Client: The target is aldoketomutase from Lichenibacterium, possibly just one domain of it: MAKPVHSMIRVRDEKRSTDYYARAFGLEQAEKFDFDGFALIYLRHPSSPFELELTVNKDQAKPYDLGDGYGHLAVVVDDVDAEHARFEREGFPATAPKDFKHEGRTLARFFFATDPDGYKIEVIQKGGRFG

The starting binder is: GDALEDRIQDLAEFLRGELSRKDFIDFVEIFLFVVKGLSAREADRIAAELSAMSDDDLLDHAVSFDPGLRRELDAWRASQ

Consultant: Every structure and every effect of a sequence change discussed here is computed, not measured.

Client: The first mutant is p.Asp26Glu + p.Ile30Leu, in the binder's second helix. Asp26 touches the target's Thr95 and hydrogen-bonds to its Ala96 backbone, while Ile30 meets its Thr95, Phe110 and Phe112. Would this bind more weakly or more strongly?

Consultant: More weakly, the prediction says, and the mutant cannot be placed reliably on the target. Both swaps conserve chemistry but alter shape, so reach or branching may matter. The starting design remains our template, meaning the best design so far.

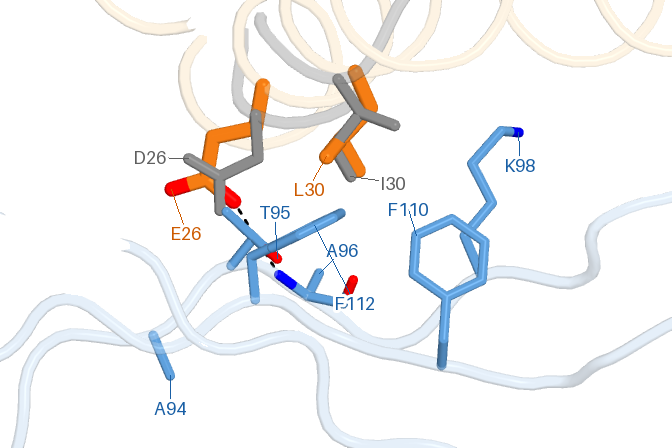
Binder swaps p.Asp26Glu + p.Ile30Leu near target Thr95, Ala96, Phe110 and Phe112, with old side chains gray, new ones orange and target residues blue. In every panel, a dashed line is a polar contact in that particular model; the text follows the consensus of the predictions, so the two can differ.

Client: Summarise the consequence of p.Asp2Glu + p.Ile30His. Asp2, in the first helix, touches the target's His102 and hydrogen-bonds to its Glu103 backbone; Ile30 lies against the two target phenylalanines.

Consultant: Reduced predicted binding, with no dependable new contacts to read. A polar histidine may suit that greasy patch poorly, though this pair alone cannot separate the swaps.

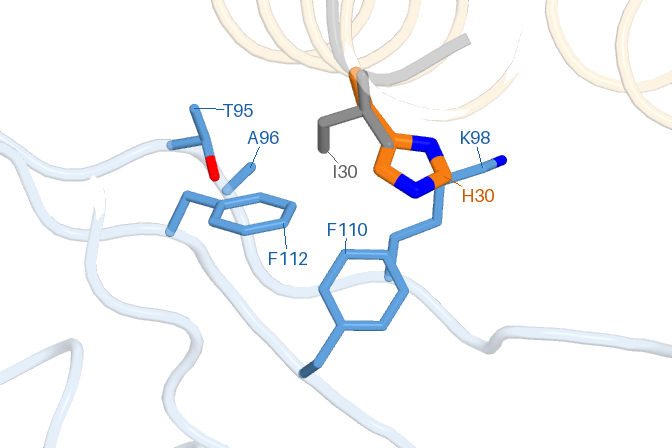
The p.Ile30His swap beside target Thr95, Phe110 and Phe112.

Client: Which way does p.Ile46Val shift affinity? Ile46 sits in the binder's third helix and makes no consistent contact with the target.

Consultant: Neither way; predicted affinity is about unchanged. Valine stays clear of the target too, so losing one carbon there probably matters little. The template stays.

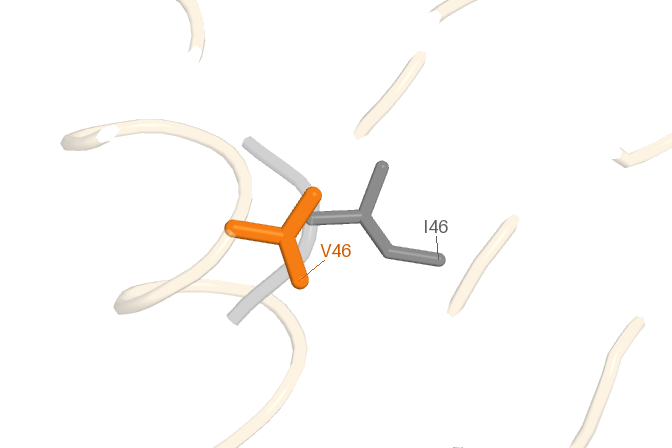
The p.Ile46Val swap, with no target residue near enough to draw.

Client: Take p.Phe27Ser + p.Asp44Gln. Phe27, in the second helix, rests against target Ala96 and Lys98, and Asp44, in the third, forms a salt bridge with target Lys120. Weaker or stronger?

Consultant: Weaker, most likely, and the modelled placement is uncertain. The mutant gives up both a broad nonpolar ring and a negative charge, and either loss could be responsible.

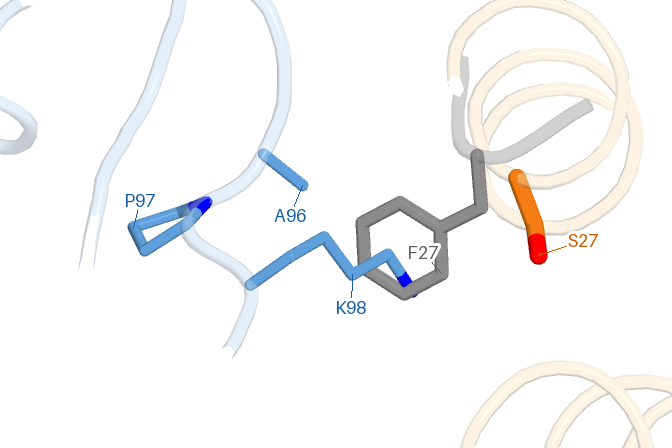
The p.Phe27Ser swap beside target Ala96, Pro97 and Lys98.

Client: What does p.Asp2Glu do by itself, given Asp2's contacts with target His102 and Glu103?

Consultant: Predicted binding is essentially unaltered, so it is not kept. Glu2 touches both residues but lacks the backbone hydrogen bond, which therefore seems dispensable. This also makes His30 the likelier cause of the earlier pair's decline.

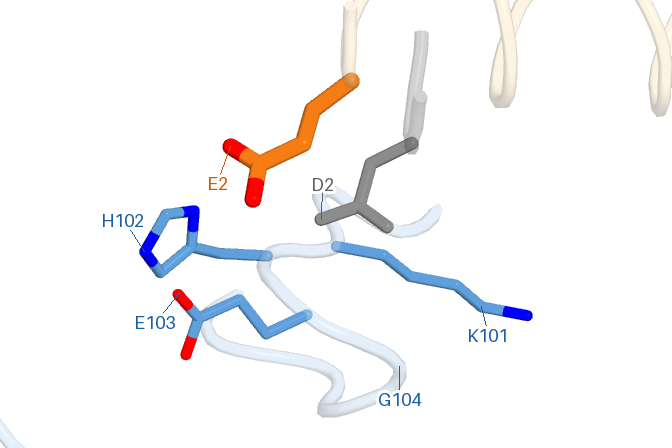
The p.Asp2Glu swap beside target His102 and Glu103.

Client: Predict the direction for p.Asp2Ser + p.Ser39Asn. Asp2 meets target His102 and Glu103, while Ser39, in the loop before the third helix, touches target Asp68.

Consultant: Neither direction; expected affinity holds about level. Ser2 loses touch with the target, while Asn39 hydrogen-bonds to target Asp65 and the Gly67 backbone. The binder's Gly1 backbone also bonds to target His102, and its Arg41 to the target's Asp117 backbone. Gains may offset losses, or these bonds may be worth little. We keep the template.

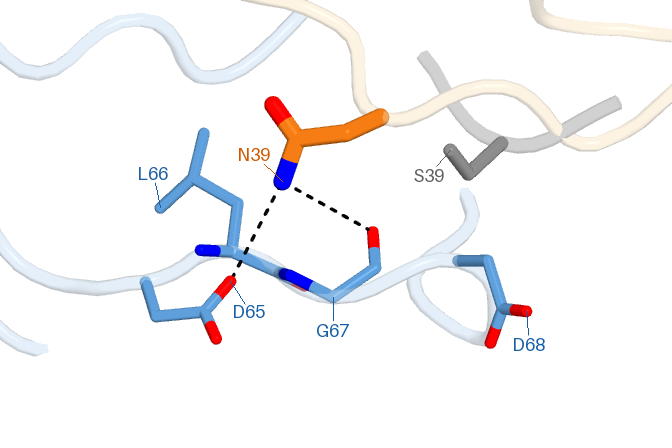
The p.Ser39Asn swap beside target Asp65, Gly67 and Asp68.

Client: Asp10, in the binder's first helix, makes a salt bridge with target Lys98. Would p.Asp10Met bind more weakly or more strongly?

Consultant: More weakly, by prediction, with no trustworthy arrangement of the complex. Methionine is uncharged and cannot pair with the lysine's positive tip, which suggests this salt bridge contributes.

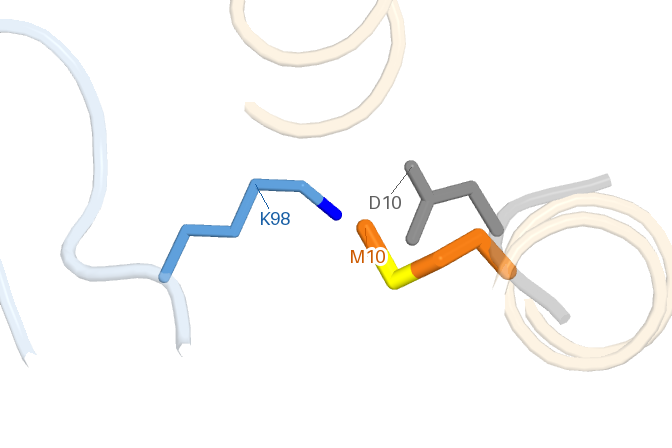
The p.Asp10Met swap, overlaid on the template's pose, near target Lys98.

Client: Summarise p.Asp23Phe. Asp23 sits early in the second helix, against target Ala96.

Consultant: Reduced binding is predicted, and the mutant's position is unresolved. The ring may be too bulky, or the helix may miss an acid near its start, where negative charge tends to stabilise it. The contacts don't settle which.

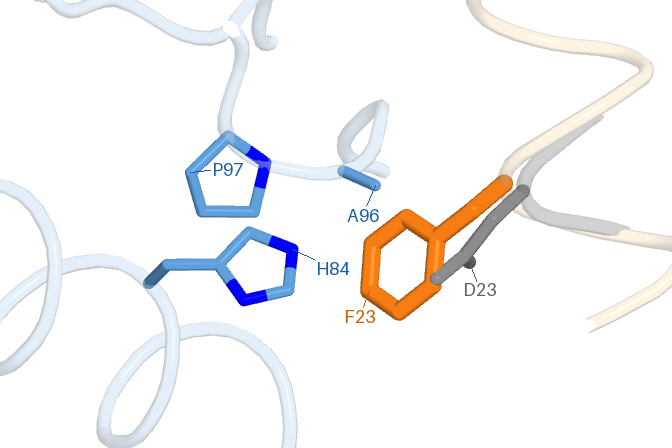
The p.Asp23Phe swap, overlaid on the template's pose, near target His84, Ala96 and Pro97.

Client: Which way does p.Asp26Ser move affinity? Asp26 is the residue touching target Thr95 and bonding to the Ala96 backbone.

Consultant: Neither way, as computed, although the mutant's placement is unreliable, so treat that cautiously. A short polar side chain may be enough here, but I cannot say that serine preserves the hydrogen bond. The template keeps Asp26.

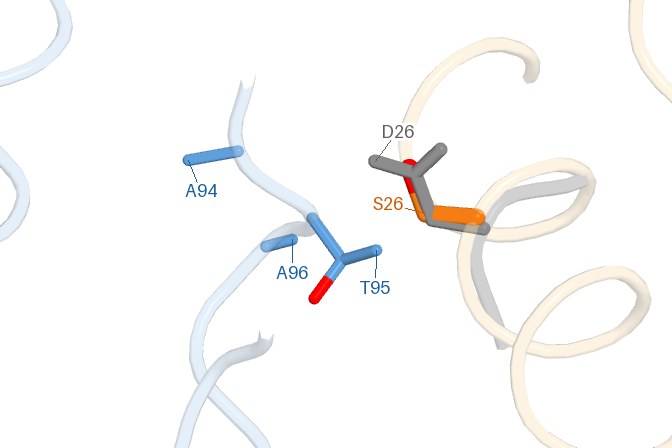
The p.Asp26Ser swap beside target Ala94, Thr95 and Ala96.

Client: Now p.Phe27Ala alone, where the ring lies against target Ala96 and Lys98. Weaker or stronger?

Consultant: Weaker, most likely, and no clear docking emerges. Alanine suits helices well, so the missing ring is the more plausible cause. A methyl group can hardly cover the same surface.

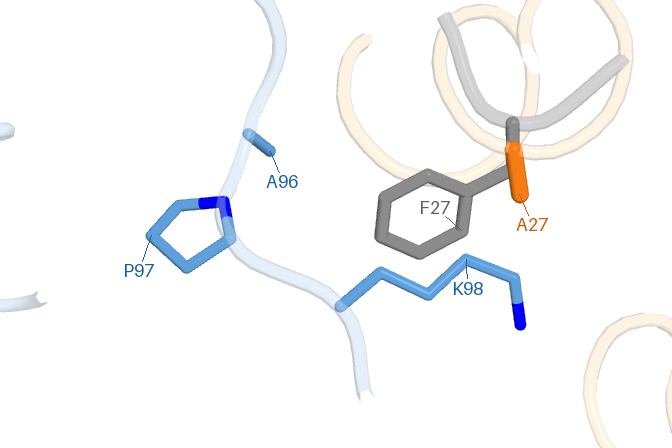
The p.Phe27Ala swap beside target Ala96, Pro97 and Lys98.

Client: What is the consequence of p.Asp2Gly + p.Phe27Pro? Those positions meet the target at His102 and Glu103, and at Ala96 and Lys98, respectively.

Consultant: Reduced predicted binding, without a credible bound structure. Proline removes the ring and lacks the backbone NH that a helix needs for hydrogen bonding. It is the likelier cause, though glycine's share is unknown.

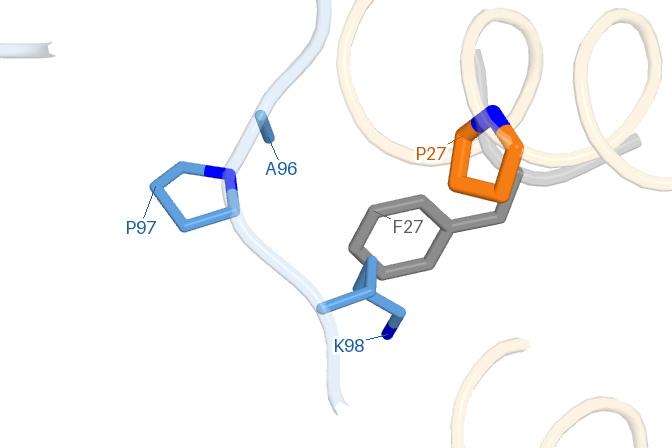
The p.Phe27Pro swap beside target Ala96, Pro97 and Lys98.

Client: Predict the direction for p.Asp2His + p.Asp6Arg, both in the first helix. Asp2 contacts target His102 and Glu103, and Asp6 forms another salt bridge with target Lys98.

Consultant: Downward; predicted affinity drops, and the binding geometry is uncertain. Arginine would put a positive charge beside the lysine, turning attraction into repulsion. That is plausible, but His2 may contribute too.

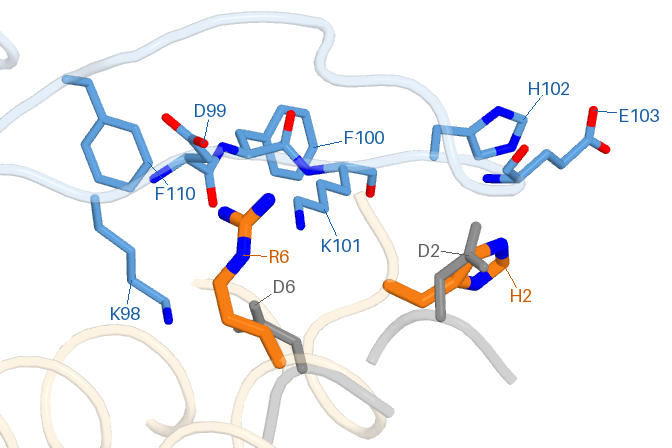
The p.Asp2His + p.Asp6Arg swaps, overlaid on the template's pose, near target Lys98, His102 and Glu103.

Client: Would p.Phe27His, putting a different ring where Phe27 meets target Ala96 and Lys98, bind more weakly or more strongly?

Consultant: More weakly, it is predicted, and the mutant finds no well-defined seat. Histidine is smaller and more polar, so being aromatic is apparently not enough. The site seems to favor a larger, greasier face.

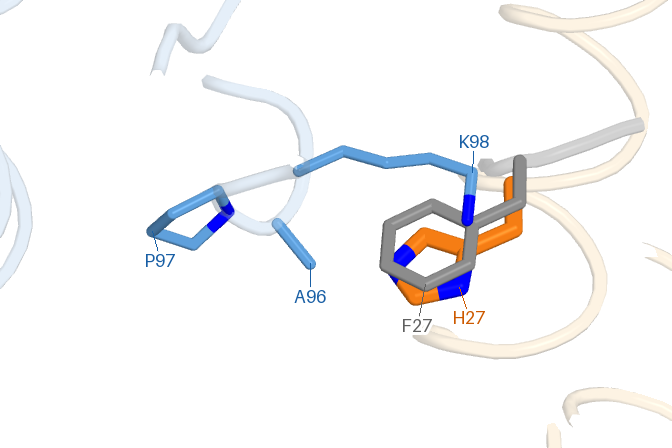
The p.Phe27His swap beside target Ala96, Pro97 and Lys98.

Client: Summarise p.Phe27Tyr + p.Phe33Tyr. Phe27 covers target Ala96 and Lys98, and Phe33, further along the same helix, leans on target Phe112.

Consultant: Enhanced predicted binding, and this mutant becomes the template. Tyr27 retains both contacts and adds a hydrogen bond to the target's Pro97 backbone. Tyr33 hydrogen-bonds to target His72 and the Gly71 backbone, and touches His72, Phe112 and Lys120. Each tyrosine seems to preserve the ring's packing while offering a hydroxyl to nearby polar groups. I cannot divide the credit between them.

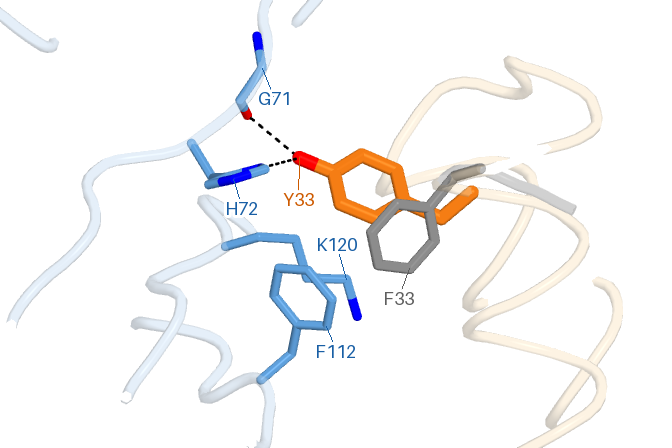
The p.Phe33Tyr swap among target Gly71, His72, Phe112 and Lys120.

Client: On that template, which way does p.Asp2Glu + p.Tyr33Asn shift affinity? Asp2 bonds to the target's Glu103 backbone, and Tyr33 engages its Gly71, His72, Phe112 and Lys120.

Consultant: Sharply downward in the prediction, with no reliable fit. Since p.Asp2Glu made little difference on the earlier template, suspicion falls on Asn33. It can form hydrogen bonds, but lacks tyrosine's reach and broad packing surface.

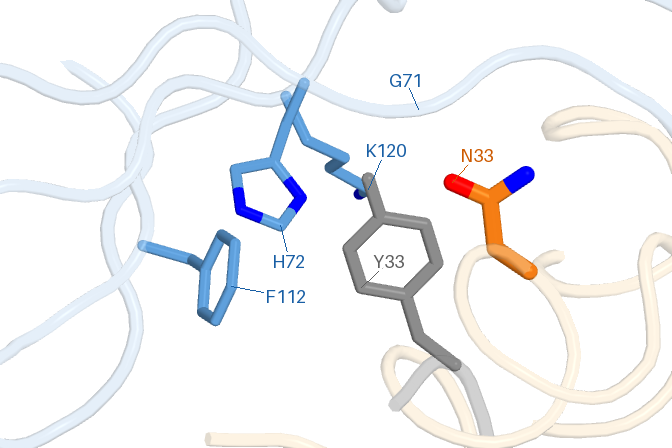
The p.Tyr33Asn swap among target Gly71, His72, Phe112 and Lys120.

Client: Consider p.Asp6Gln + p.Tyr33Leu. Asp6 pairs with target Lys98, while Tyr33 bonds to target His72 and Gly71 and lies against Phe112 and Lys120. Weaker or stronger?

Consultant: Much weaker, most likely, and the modelled complex is too uncertain to show contacts. Leucine is nonpolar but has neither a flat ring nor a hydroxyl, and glutamine removes a charge facing Lys98. Either or both could explain the fall.

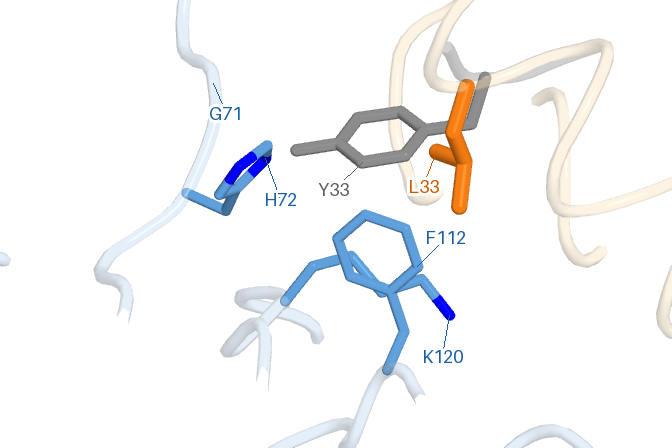
The p.Tyr33Leu swap among target Gly71, His72, Phe112 and Lys120.

Client: What follows from p.Glu29Trp? Glu29, in the binder's second helix, makes a salt bridge with target Lys120.

Consultant: Greatly enhanced predicted binding, so this is the new template. Trp29 lies against target Phe112 and Lys120. Its broad indole ring can cover both an aromatic neighbour and the lysine's hydrocarbon stem, which probably outweighs an exposed salt bridge. The binder's Asp44 still supplies a charged partner for Lys120.

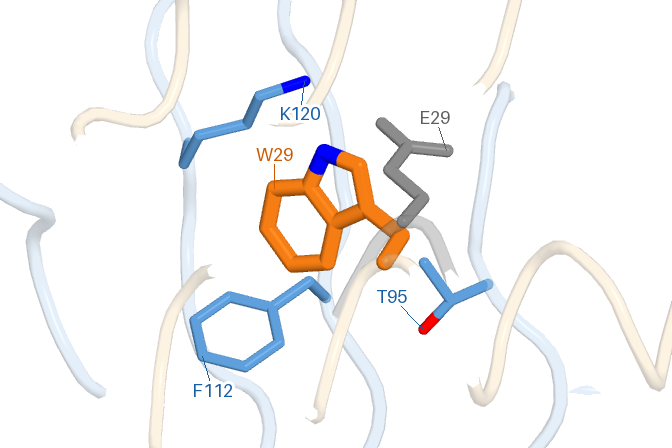
The p.Glu29Trp swap beside target Thr95, Phe112 and Lys120.

Client: Predict the direction for p.Ile30Thr. In this template, Ile30 touches target Lys98 and Phe110.

Consultant: Neither direction; computed affinity is roughly unchanged, and Ile30 stays. Thr30 keeps only the Phe110 contact, while the binder's Val34 now reaches Phe110 too, perhaps compensating. Threonine branches close to the backbone, as isoleucine does and leucine and histidine do not. That shape may matter, but those two came with other swaps on the starting design.

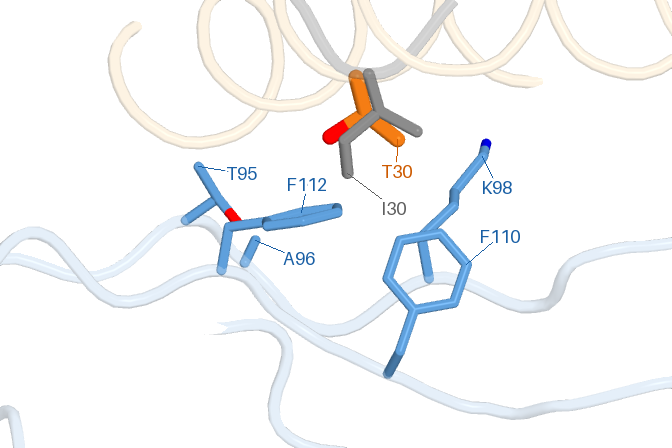
The p.Ile30Thr swap near target Lys98, Phe110 and Phe112.

Client: Which design comes out best overall?

Consultant: The one carrying p.Phe27Tyr + p.Glu29Trp + p.Phe33Tyr, which is predicted to bind far better than the start and has a confidently modelled interface: GDALEDRIQDLAEFLRGELSRKDFIDYVWIFLYVVKGLSAREADRIAAELSAMSDDDLLDHAVSFDPGLRRELDAWRASQ

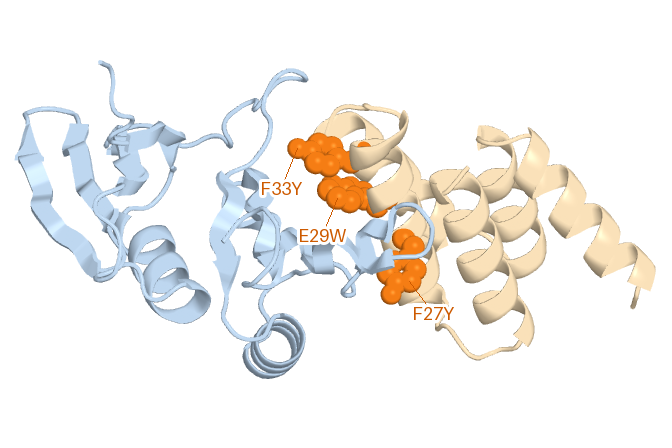
The whole final complex, with the target pale blue, the binder pale orange and the side chains that differ from the start as orange spheres.

Client: What does this target want from a binder?

Consultant: The predictions favor large aromatic side chains along the binder's second helix. Tyr27 covers target Ala96 and Lys98 and bonds to the Pro97 backbone. Trp29 covers target Phe112 and Lys120, and Tyr33 lies against Phe112 and His72, hydrogen-bonding to the latter. Beside them, the compact, branched Ile30 and Val34 meet target Phe110 and Phe112, with threonine tolerated at 30.

Around that core, they favor keeping Asp6 and Asp10 opposite target Lys98, and Asp44 opposite Lys120, though only Asp10 is changed in isolation. Short polar residues appear suitable at 23 and 26, near target Ala96. At the edges, binder Lys22 bonds to the target's Ala94 backbone and Arg41 pairs with its Asp65, both untested. Binder positions 2, 39 and 46 look more forgiving.

The predictions argue against small residues or histidine at 27, phenylalanine at 23 and losing the acid at 10. From paired swaps, they also caution against dropping the ring at 33, histidine at 30 and positive charge facing Lys98. A salt bridge need not always be preserved: at 29, a broad ring spanning target Phe112 and Lys120 is predicted to serve much better.